Biochemist: The target is a flavodoxin-like domain-containing protein from Cellulomonas.

Target sequence: MVAVVVFESMFGCTRAVASAIAEGMTSAGLETVVLPVDEALANDDLVARARLLVVGAPTHMRGLSTPRSRALARARGADAEPGLGVHDWLDALPGLQGRAVAVFDTRSWSRFAGSAGSRIEKLLHRRGAELVAPTQAFGVEGGDGGRATISQSQVELARVWGASVAAHVVGAYA

Starting minibinder: MKDYEKEAEKFYRKQIRNAKKRFKDNDDPELVREVIELIEEDLERYIKWFRKKKKKKKKKKKKKKK

Here is the predicted structure of the unmutated complex.
């Protein structure tokens, strides 16, 4: 029985959150695999069998990354791989009727015009998935014009949130 | 619903104890305080979300009964 955390990351903050979430989920008794979005596409059998899908992405301007915003991030030294974002991955997925899902994003505290998490939530809902936790935002501290960073307290919240989501799925709240 | 809230509160209190253990030798008390506050806020947000979700389920059931 496996959970999968699928994420998109540009500068490492969302990867760090995804890893902490997975550590929390594992600590609550749910074996968890963490996959960047391109690896999730390559591992469709694992994704199809997952008892819980957790999906996360950084917020780009108002929502999910686009090919253009990924290209701009790459020009600034982002570690983004070619052309594939969480939106593209979700468009390629089969229906998720009844599948337990949870959603997170990373955002700057100072500019909230939208959220990547809100977009992911809508896309998963359209595919029939069942949200098992409120969509969670994790704040990043950006140097203006520099790489975003994430505080230790947000990483610990990610661990706790992951444990909570997994506990809900396995009924450990009993 | 209230029983579920009690179990969620128990779980989140365990997470606070675990966080205190992880940071027991940490010299930054503001970090520990902030972590505990975030965990407490997360519990409150989860309970509010769950209550709202349960209300939506009850409304759908009433519509089907008609």
């Amino acid at each position: 029985m496996v959970a999968v955390v699928v994420f998109e990351s540009m500068f490492g903050c969302t990867r760090a959150v995804a890893s902490a979430i997975a550590e929390g989920m594992t600590s609550a008794g749910l074996e968890t695999v963490v996959l960047p979005v391109d690896e999730a596409l390559a591992n469709d059998d694992l994704v199809a069998r997952a008892r819980l899908l957790v999906v996360g992405a950084p917020t780009h301007m108002r929502g999910l990354s686009t090919p253009r915003s990924r290209a701009l991030a790459r020009a600034r030294g982002a570690d983004a791989e070619p052309g594939l974002g969480v939106h593209d991955w979700l468009d390629a997925l089969p229906g998720l009727q009844g599948r337990a899902v949870a959603v997170f994003d990373t955002r700057s505290w100072s500019r909230f015009a939208g959220s990547a998490g809100s977009r992911i939530e809508k896309l998963l809902h359209r595919r029939g998935a069942e949200l098992v936790a409120p969509t969670q935002a994790f704040g990043v501290e950006g140097g203006d014009g520099g790489r975003a960073t994430i505080s230790q307290s947000q990483v610990e919240l990610a661990r706790v949130w992951g444990a909570s989501v997994a506990a809900h799925v396995v009924g450990a709240y009993a | 619903m209230k029983d579920y809230e009690k179990e969620a509160e128990k779980f989140y209190r365990k997470q606070i104890r675990n966080a205190k253990k992880r940071f027991k030798d940490n010299d930054d008390p503001e970090l520990v305080r902030e972590v505990i506050e975030l965990i407490e806020e997360d519990l409150e947000r989860y309970i509010k979300w769950f209550r709202k979700k349960k209300k939506k389920k009850k409304k759908k059931k009433k519509k089907k009964k008609k």

Structural biologist: All the structures and binding changes here are computed by a prediction model rather than measured.

Biochemist: The first candidate swaps Trp49 to Phe in the binder's second helix. What happens?

Structural biologist: Predicted affinity rises. Phe49 covers the same target stretch as the tryptophan, Leu131 through Pro134, so the smaller ring seems sufficient for this nonpolar patch. The binder's Ala19 also reaches the target's Glu156, and its Phe50 meets His168. This becomes the template, the best design so far, on which the next swaps are made.

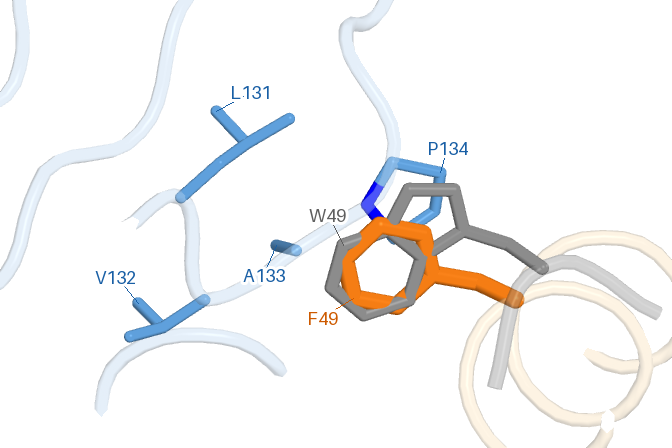
Trp49 to Phe beside Leu131 through Pro134, with the old side chain gray, the new one orange and target residues blue. Throughout, dashed lines are the polar contacts of just the one model drawn; a bond that most other predictions lack is treated as absent in the text.

Biochemist: What about Glu7 to Arg with Arg45 to Met?

Structural biologist: The pair is predicted to be neutral, so the template stays. In the first helix, Arg7 keeps the contact with the target's Tyr173 and adds a hydrogen bond to its backbone. In the second, Met45 trades arginine's hydrogen bond to the target's Gln136 for packing on Pro134. The binder's Asp42 picks up Gln136, perhaps compensating.

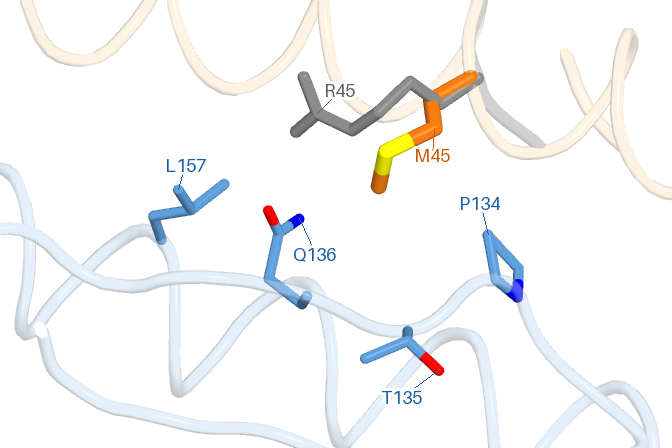
Arg45 to Met near the target's Pro134, Thr135, Gln136 and Leu157.

Biochemist: And Phe11 to Leu with Ala19 to Arg, both in the first helix?

Structural biologist: Predicted affinity falls sharply, and the binder docks differently. Phe11 lies against the target's Ala163, Ser164, Ala167 and Tyr173, whereas Leu11 lands on Glu156, Leu157 and Val160. Arg19 leaves Glu156 for Trp109 and a salt bridge with Glu141. Either losing the ring or crowding position 19 could upset the original fit.

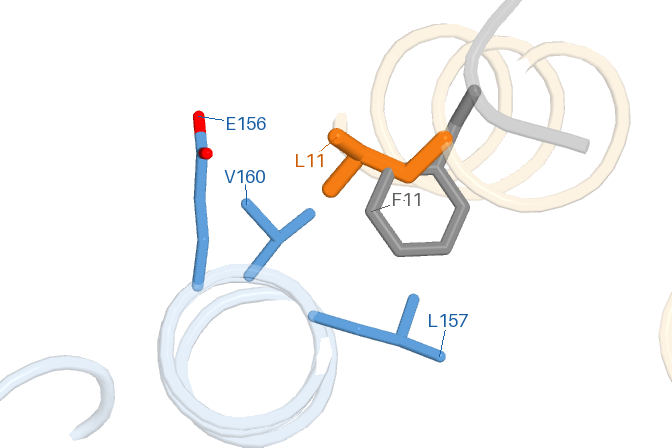
Phe11 to Leu near the target's Glu156, Leu157 and Val160, with the old binder laid onto the new pose.

Biochemist: How does Arg22 to Leu with Leu38 to Gln fare?

Structural biologist: Together they are predicted to boost binding, and both carry forward. Arg22 forms a salt bridge with the target's Glu156 but also sits near its positive Arg159. Leu22 simply packs against Arg159, probably easing repulsion. Gln38 keeps leucine's contact with the target's Leu157 and hydrogen-bonds to Gln154. The pose shifts too, bringing the binder's Phe11 onto Ala133, Pro134 and Trp161, so neither swap can claim the gain alone.

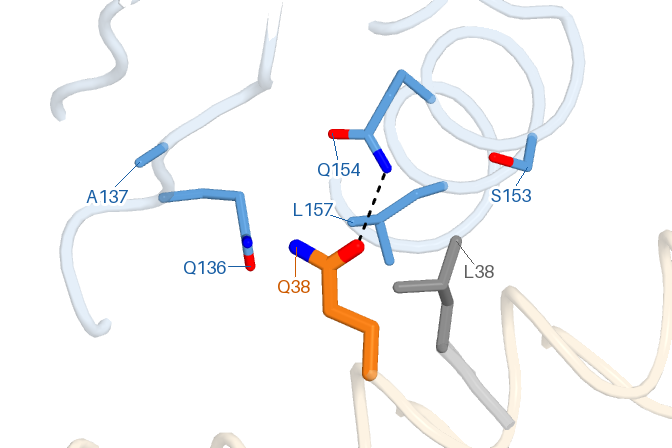
Leu38 to Gln among the target's Gln136, Ala137, Ser153, Gln154 and Leu157.

Biochemist: What comes of Phe11 to Trp with Asn18 to Thr?

Structural biologist: Predicted affinity increases, making this the template. Trp11 keeps the target's Ala133, Pro134 and Ser164 while exchanging Trp161 for Val165, and its larger ring may better span the gap between that loop and helix. Thr18 retains asparagine's contact with Ala163 and hydrogen bond to Ser164, and adds packing on Val160, which suits its methyl group.

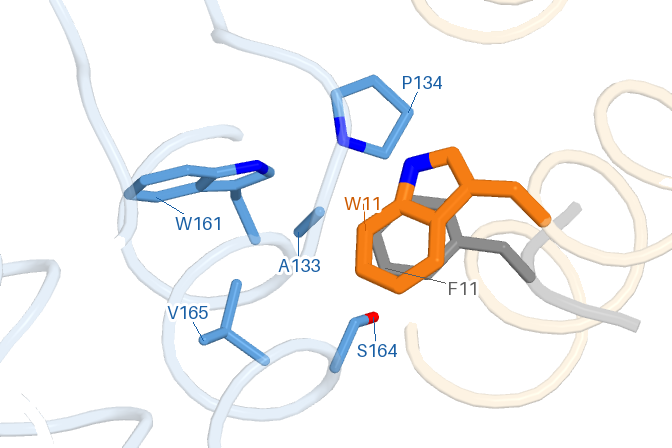
Phe11 to Trp beside the target's Ala133, Pro134, Trp161, Ser164 and Val165.

Biochemist: Suppose we take Thr18 to Asp and Lys21 to Arg.

Structural biologist: That is predicted to be strongly deleterious. Asp18 still hydrogen-bonds to the target's Ser164 but leaves Val160 and Ala163, and the binder's Gln15 loses its own bond to Ser164. Neither residue at position 21 holds a steady target contact, so I suspect the aspartate.

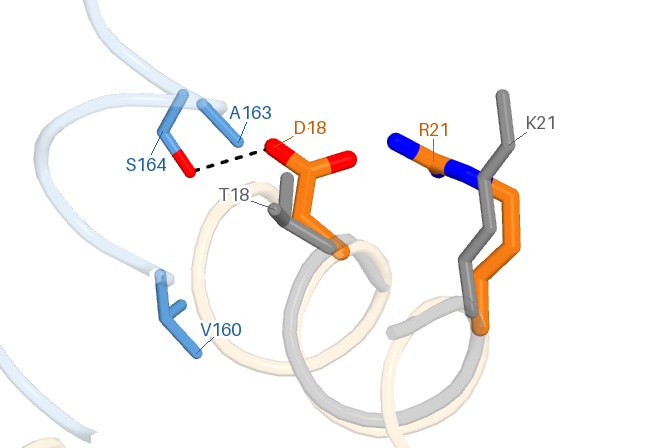
Thr18 to Asp and Lys21 to Arg, with the target's Val160, Ala163 and Ser164.

Biochemist: What if Trp11 goes back to Phe by itself?

Structural biologist: Predicted affinity drops steeply. Phe11 touches the target's Pro134, Ser164 and Val165, but takes up His168 in place of Ala133. The binder's Gln15 loses Trp161 and its hydrogen bond to Ser164, while Thr18 loses Ala163. This isolates the tryptophan's value in this template, and suggests that its bulk helps seat the first helix.

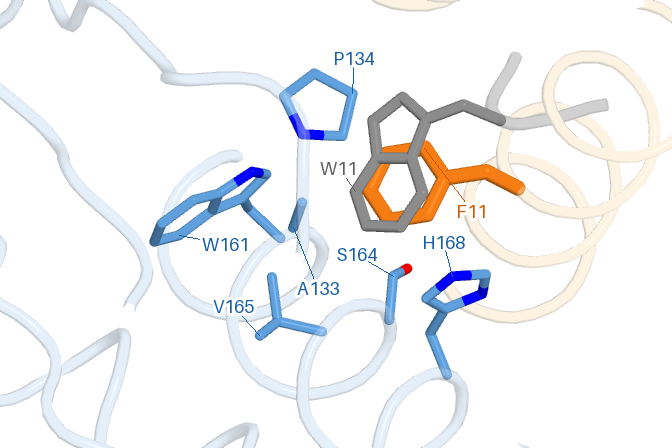
Trp11 to Phe near the target's Ala133, Pro134, Ser164, Val165 and His168.

Biochemist: How about Gln15 to Glu with Lys52 to Met?

Structural biologist: These are predicted to diminish binding greatly. Gln15 packs on the target's Trp161 and hydrogen-bonds to Ser164, while Glu15 only grazes them. Glutamate has a similar shape, but it cannot donate a hydrogen bond and is costly to bury. Met52 also gives up lysine's salt bridge with the target's Glu121, so either swap could be responsible.

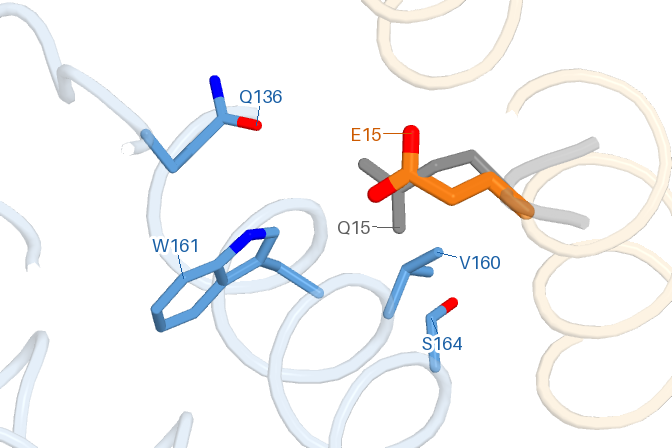
Gln15 to Glu near the target's Gln136, Val160, Trp161 and Ser164.

Biochemist: And Phe23 to Ile with Leu31 to Tyr?

Structural biologist: Predicted affinity plunges, and the model cannot place the binder reliably. In the template, Phe23 rests on the target's Glu156 and Val160, and Leu31 on Gln152, Ser153 and Glu156. Reshaping both may spoil the fit along that helix, but there are no trustworthy new contacts to confirm it.

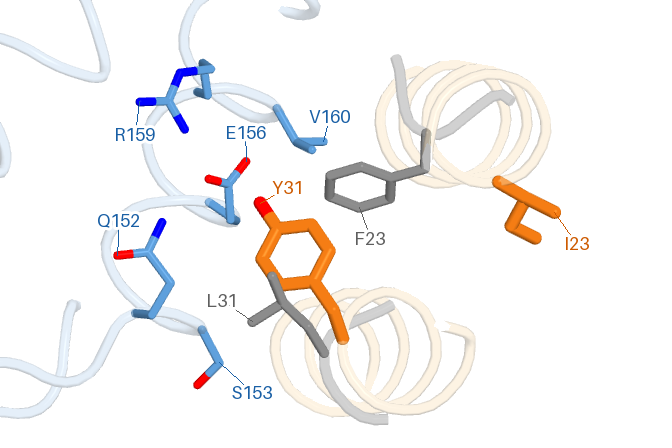
Leu31 to Tyr and Phe23 to Ile laid onto the template's pose, by the target's Gln152, Ser153, Glu156 and Val160.

Biochemist: What does Phe23 to Tyr with Asp42 to Lys do?

Structural biologist: It is predicted to be highly deleterious. Tyr23 preserves the ring's packing and adds hydrogen bonding to the target's Glu156. Lys42, however, hardly reaches the target's Gln136, to which Asp42 hydrogen-bonds, and the binder's Gln15 loses Trp161 and Ser164. The charge reversal is a plausible cause, though the tyrosine is not cleared.

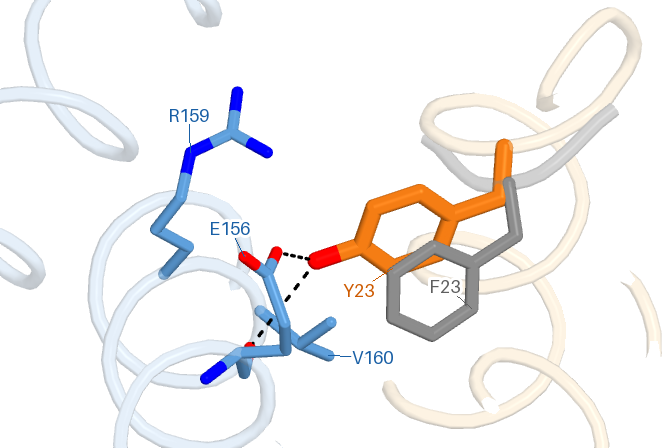
Phe23 to Tyr beside the target's Glu156, Arg159 and Val160.

Biochemist: What about Thr18 to Asp alone?

Structural biologist: Predicted affinity decreases markedly, so the aspartate does harm without Arg21. Again it keeps the hydrogen bond to the target's Ser164 but loses Val160 and Ala163. A carboxylate probably suits those nonpolar neighbors less than uncharged threonine or asparagine does.

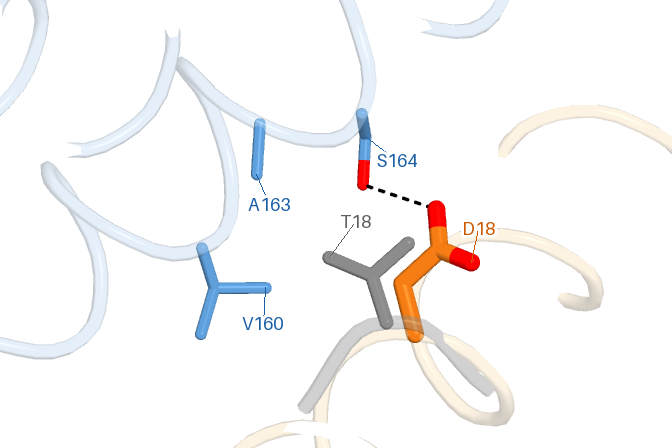
Thr18 to Asp by the target's Val160, Ala163 and Ser164.

Biochemist: And Lys66 to Leu, at the binder's C-terminus?

Structural biologist: Predicted affinity is essentially unchanged. Neither side chain makes a lasting contact with the target, so the template stands.

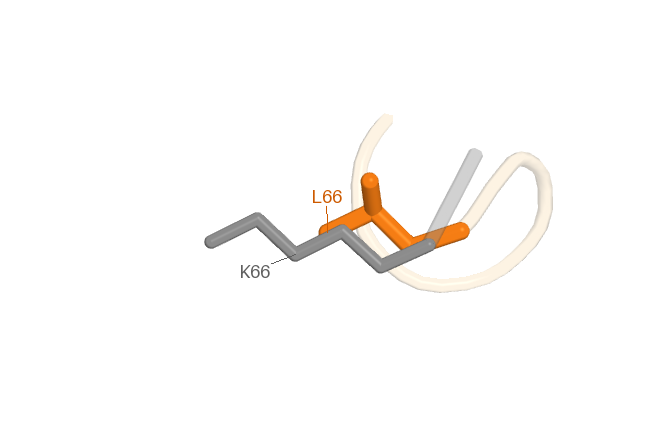
Lys66 to Leu, with no target residue near enough to draw.

Biochemist: How does Tyr46 to His in the second helix turn out?

Structural biologist: It is predicted to diminish binding substantially. Both rings pack on the target's Pro134, so that contact doesn't explain it. Elsewhere, the binder's Gln15 loses Trp161 and Ser164, and Lys53 loses its salt bridge with Glu130. The smaller, more polar ring may support the overall arrangement less well.

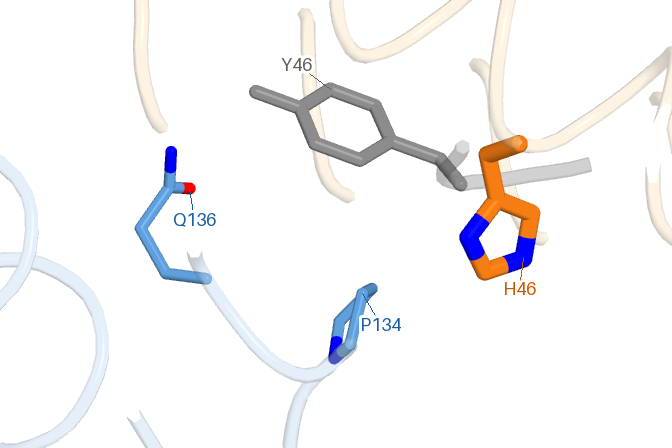
Tyr46 to His near the target's Pro134 and Gln136.

Biochemist: What about Lys60 to Arg, farther along that helix?

Structural biologist: The swap is predicted to be neutral and is not kept. It preserves the charge, and neither residue steadily engages the target.

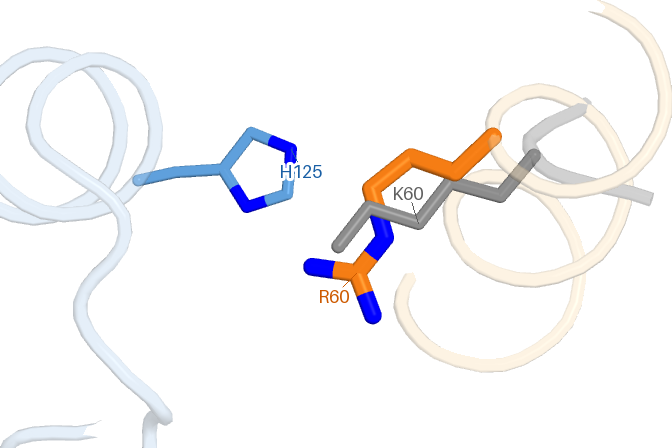
Lys60 to Arg, with the target's His125.

Biochemist: Suppose Lys14 goes to Thr and Leu22 to Ile.

Structural biologist: Predicted affinity falls a long way. Lys14 packs on the target's Ser164, a contact the shorter threonine lacks. Ile22 keeps the target's Val160 but loses Arg159, perhaps because it branches closer to the backbone than leucine. The binder's Gln15 also loses its partners, and I can't separate the two swaps' effects.

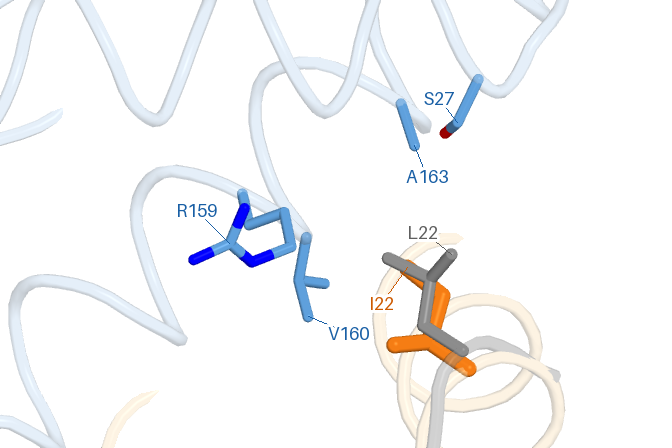
Leu22 to Ile near the target's Ser27, Arg159, Val160 and Ala163.

Biochemist: And Phe50 to Ile with Lys52 to Glu?

Structural biologist: The combination is predicted to be deleterious. Ile50 loses the ring's packing on the target's Pro134. Glu52 cannot keep lysine's salt bridge with the target's Glu121, since both are now negative. Either loss could loosen the second helix's hold.

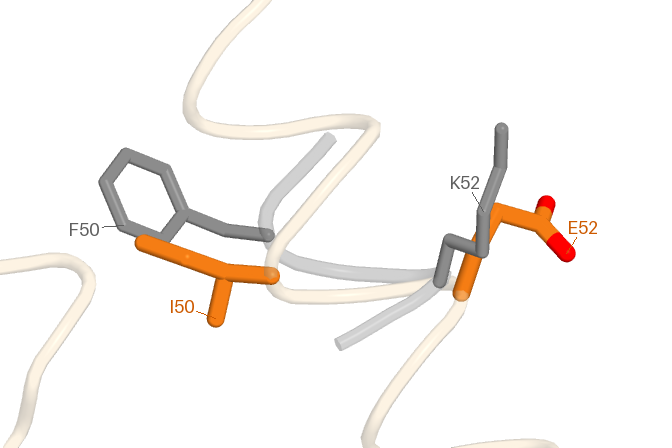
Phe50 to Ile and Lys52 to Glu, with the old binder laid onto the new pose and no target residue close enough to draw.

Biochemist: What happens with Gln15 to Glu and Lys53 to Arg?

Structural biologist: Predicted affinity decreases sharply. Once more, Glu15 only brushes the target's Trp161 and Ser164. Arg53, despite keeping the charge, loses lysine's salt bridge with the target's Glu130 and its hydrogen bond to the Leu131 backbone. Glu15 now features in two large predicted losses, but always alongside a broken salt bridge, so its share is uncertain.

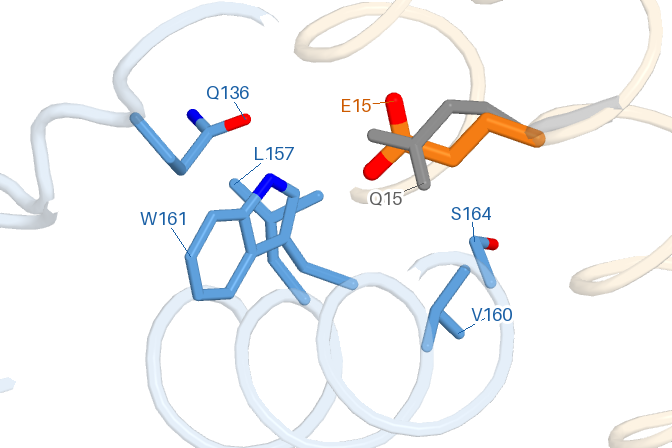
Gln15 to Glu among the target's Gln136, Leu157, Val160, Trp161 and Ser164.

Biochemist: How about Lys14 to Leu by itself?

Structural biologist: That is predicted to diminish binding. Leu14 keeps the target's Ser164 and adds His168, yet the neighboring Gln15 loses Trp161 and its hydrogen bond to Ser164. As with threonine here, replacing lysine may disturb how the first helix sits.

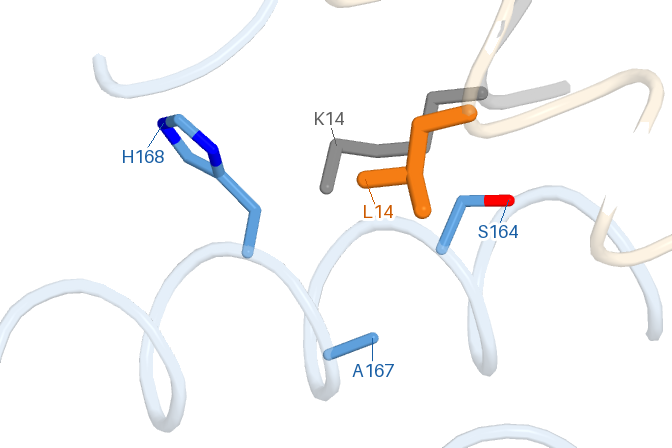
Lys14 to Leu beside the target's Ser164, Ala167 and His168.

Biochemist: And Ala19 to Trp with Phe23 to Tyr?

Structural biologist: Predicted affinity falls drastically, and no dependable pose emerges. The template's Ala19 and Phe23 both lie against the target's Val160. Tryptophan may be too bulky there, as arginine may have been, but Tyr23 also appears in an earlier loss and neither swap is isolated.

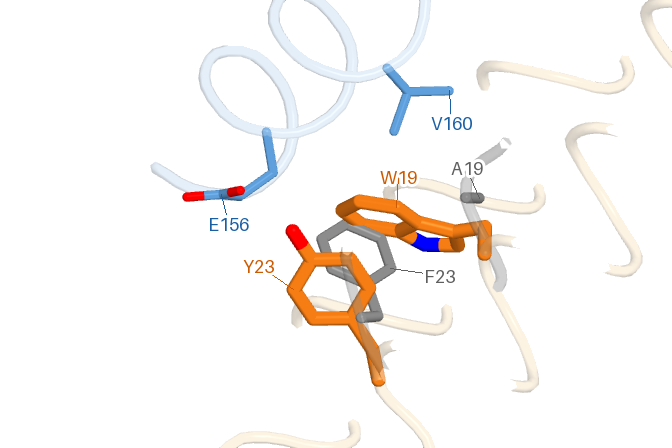
Ala19 to Trp and Phe23 to Tyr laid onto the template's pose, near the target's Glu156 and Val160.

Biochemist: Which design comes out best overall?

Structural biologist: The template carrying Trp49 to Phe, Arg22 to Leu, Leu38 to Gln, Phe11 to Trp and Asn18 to Thr. Its predicted affinity is far above the starting design's, and its modelled interface is confident.

Final sequence: MKDYEKEAEKWYRKQIRTAKKLFKDNDDPELVREVIEQIEEDLERYIKFFRKKKKKKKKKKKKKKK

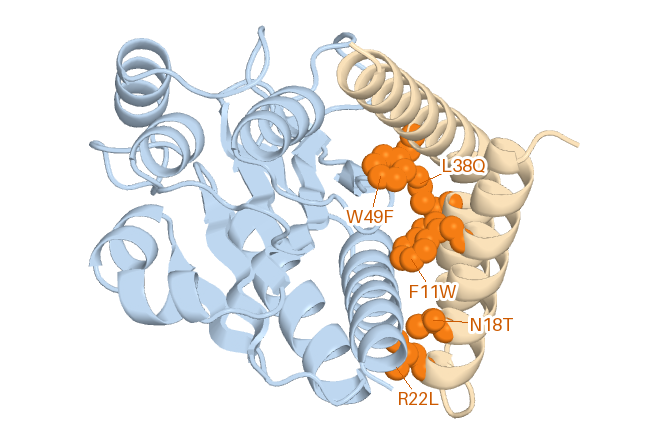
The final complex, with the target pale blue, the binder pale orange and side chains that differ from the start as orange spheres.

Biochemist: So what does this target want from a binder?

Structural biologist: The predictions favor close, mostly uncharged packing along the target's helix from Gln152 to Val165 and its loop around Pro134. On the binder's first helix, that means a large Trp11 spanning both, Lys14 against Ser164, and neutral Gln15 and Thr18 hydrogen-bonding to that serine. Small Ala19 and nonpolar Leu22 and Phe23 cover Val160.

On the second helix, the favored design sets Leu31, Val35, Gln38 and Ile39 against the target's helix, and aromatic Tyr46, Phe49 and Phe50 around Pro134. The binder's Asp42 hydrogen-bonds to Gln136, while Lys52 and Lys53 pair with the target's Glu121 and Glu130.

Single swaps argue against Phe11, Leu14, Asp18 and His46. Paired swaps, less conclusively, argue against Glu15, bulk at 19, positive charge at 22 or 42, and losing those salt bridges. The swaps at 60 and 66 make little difference, whereas many predicted losses share a broken bond between the binder's Gln15 and the target's Ser164, making it a contact worth preserving.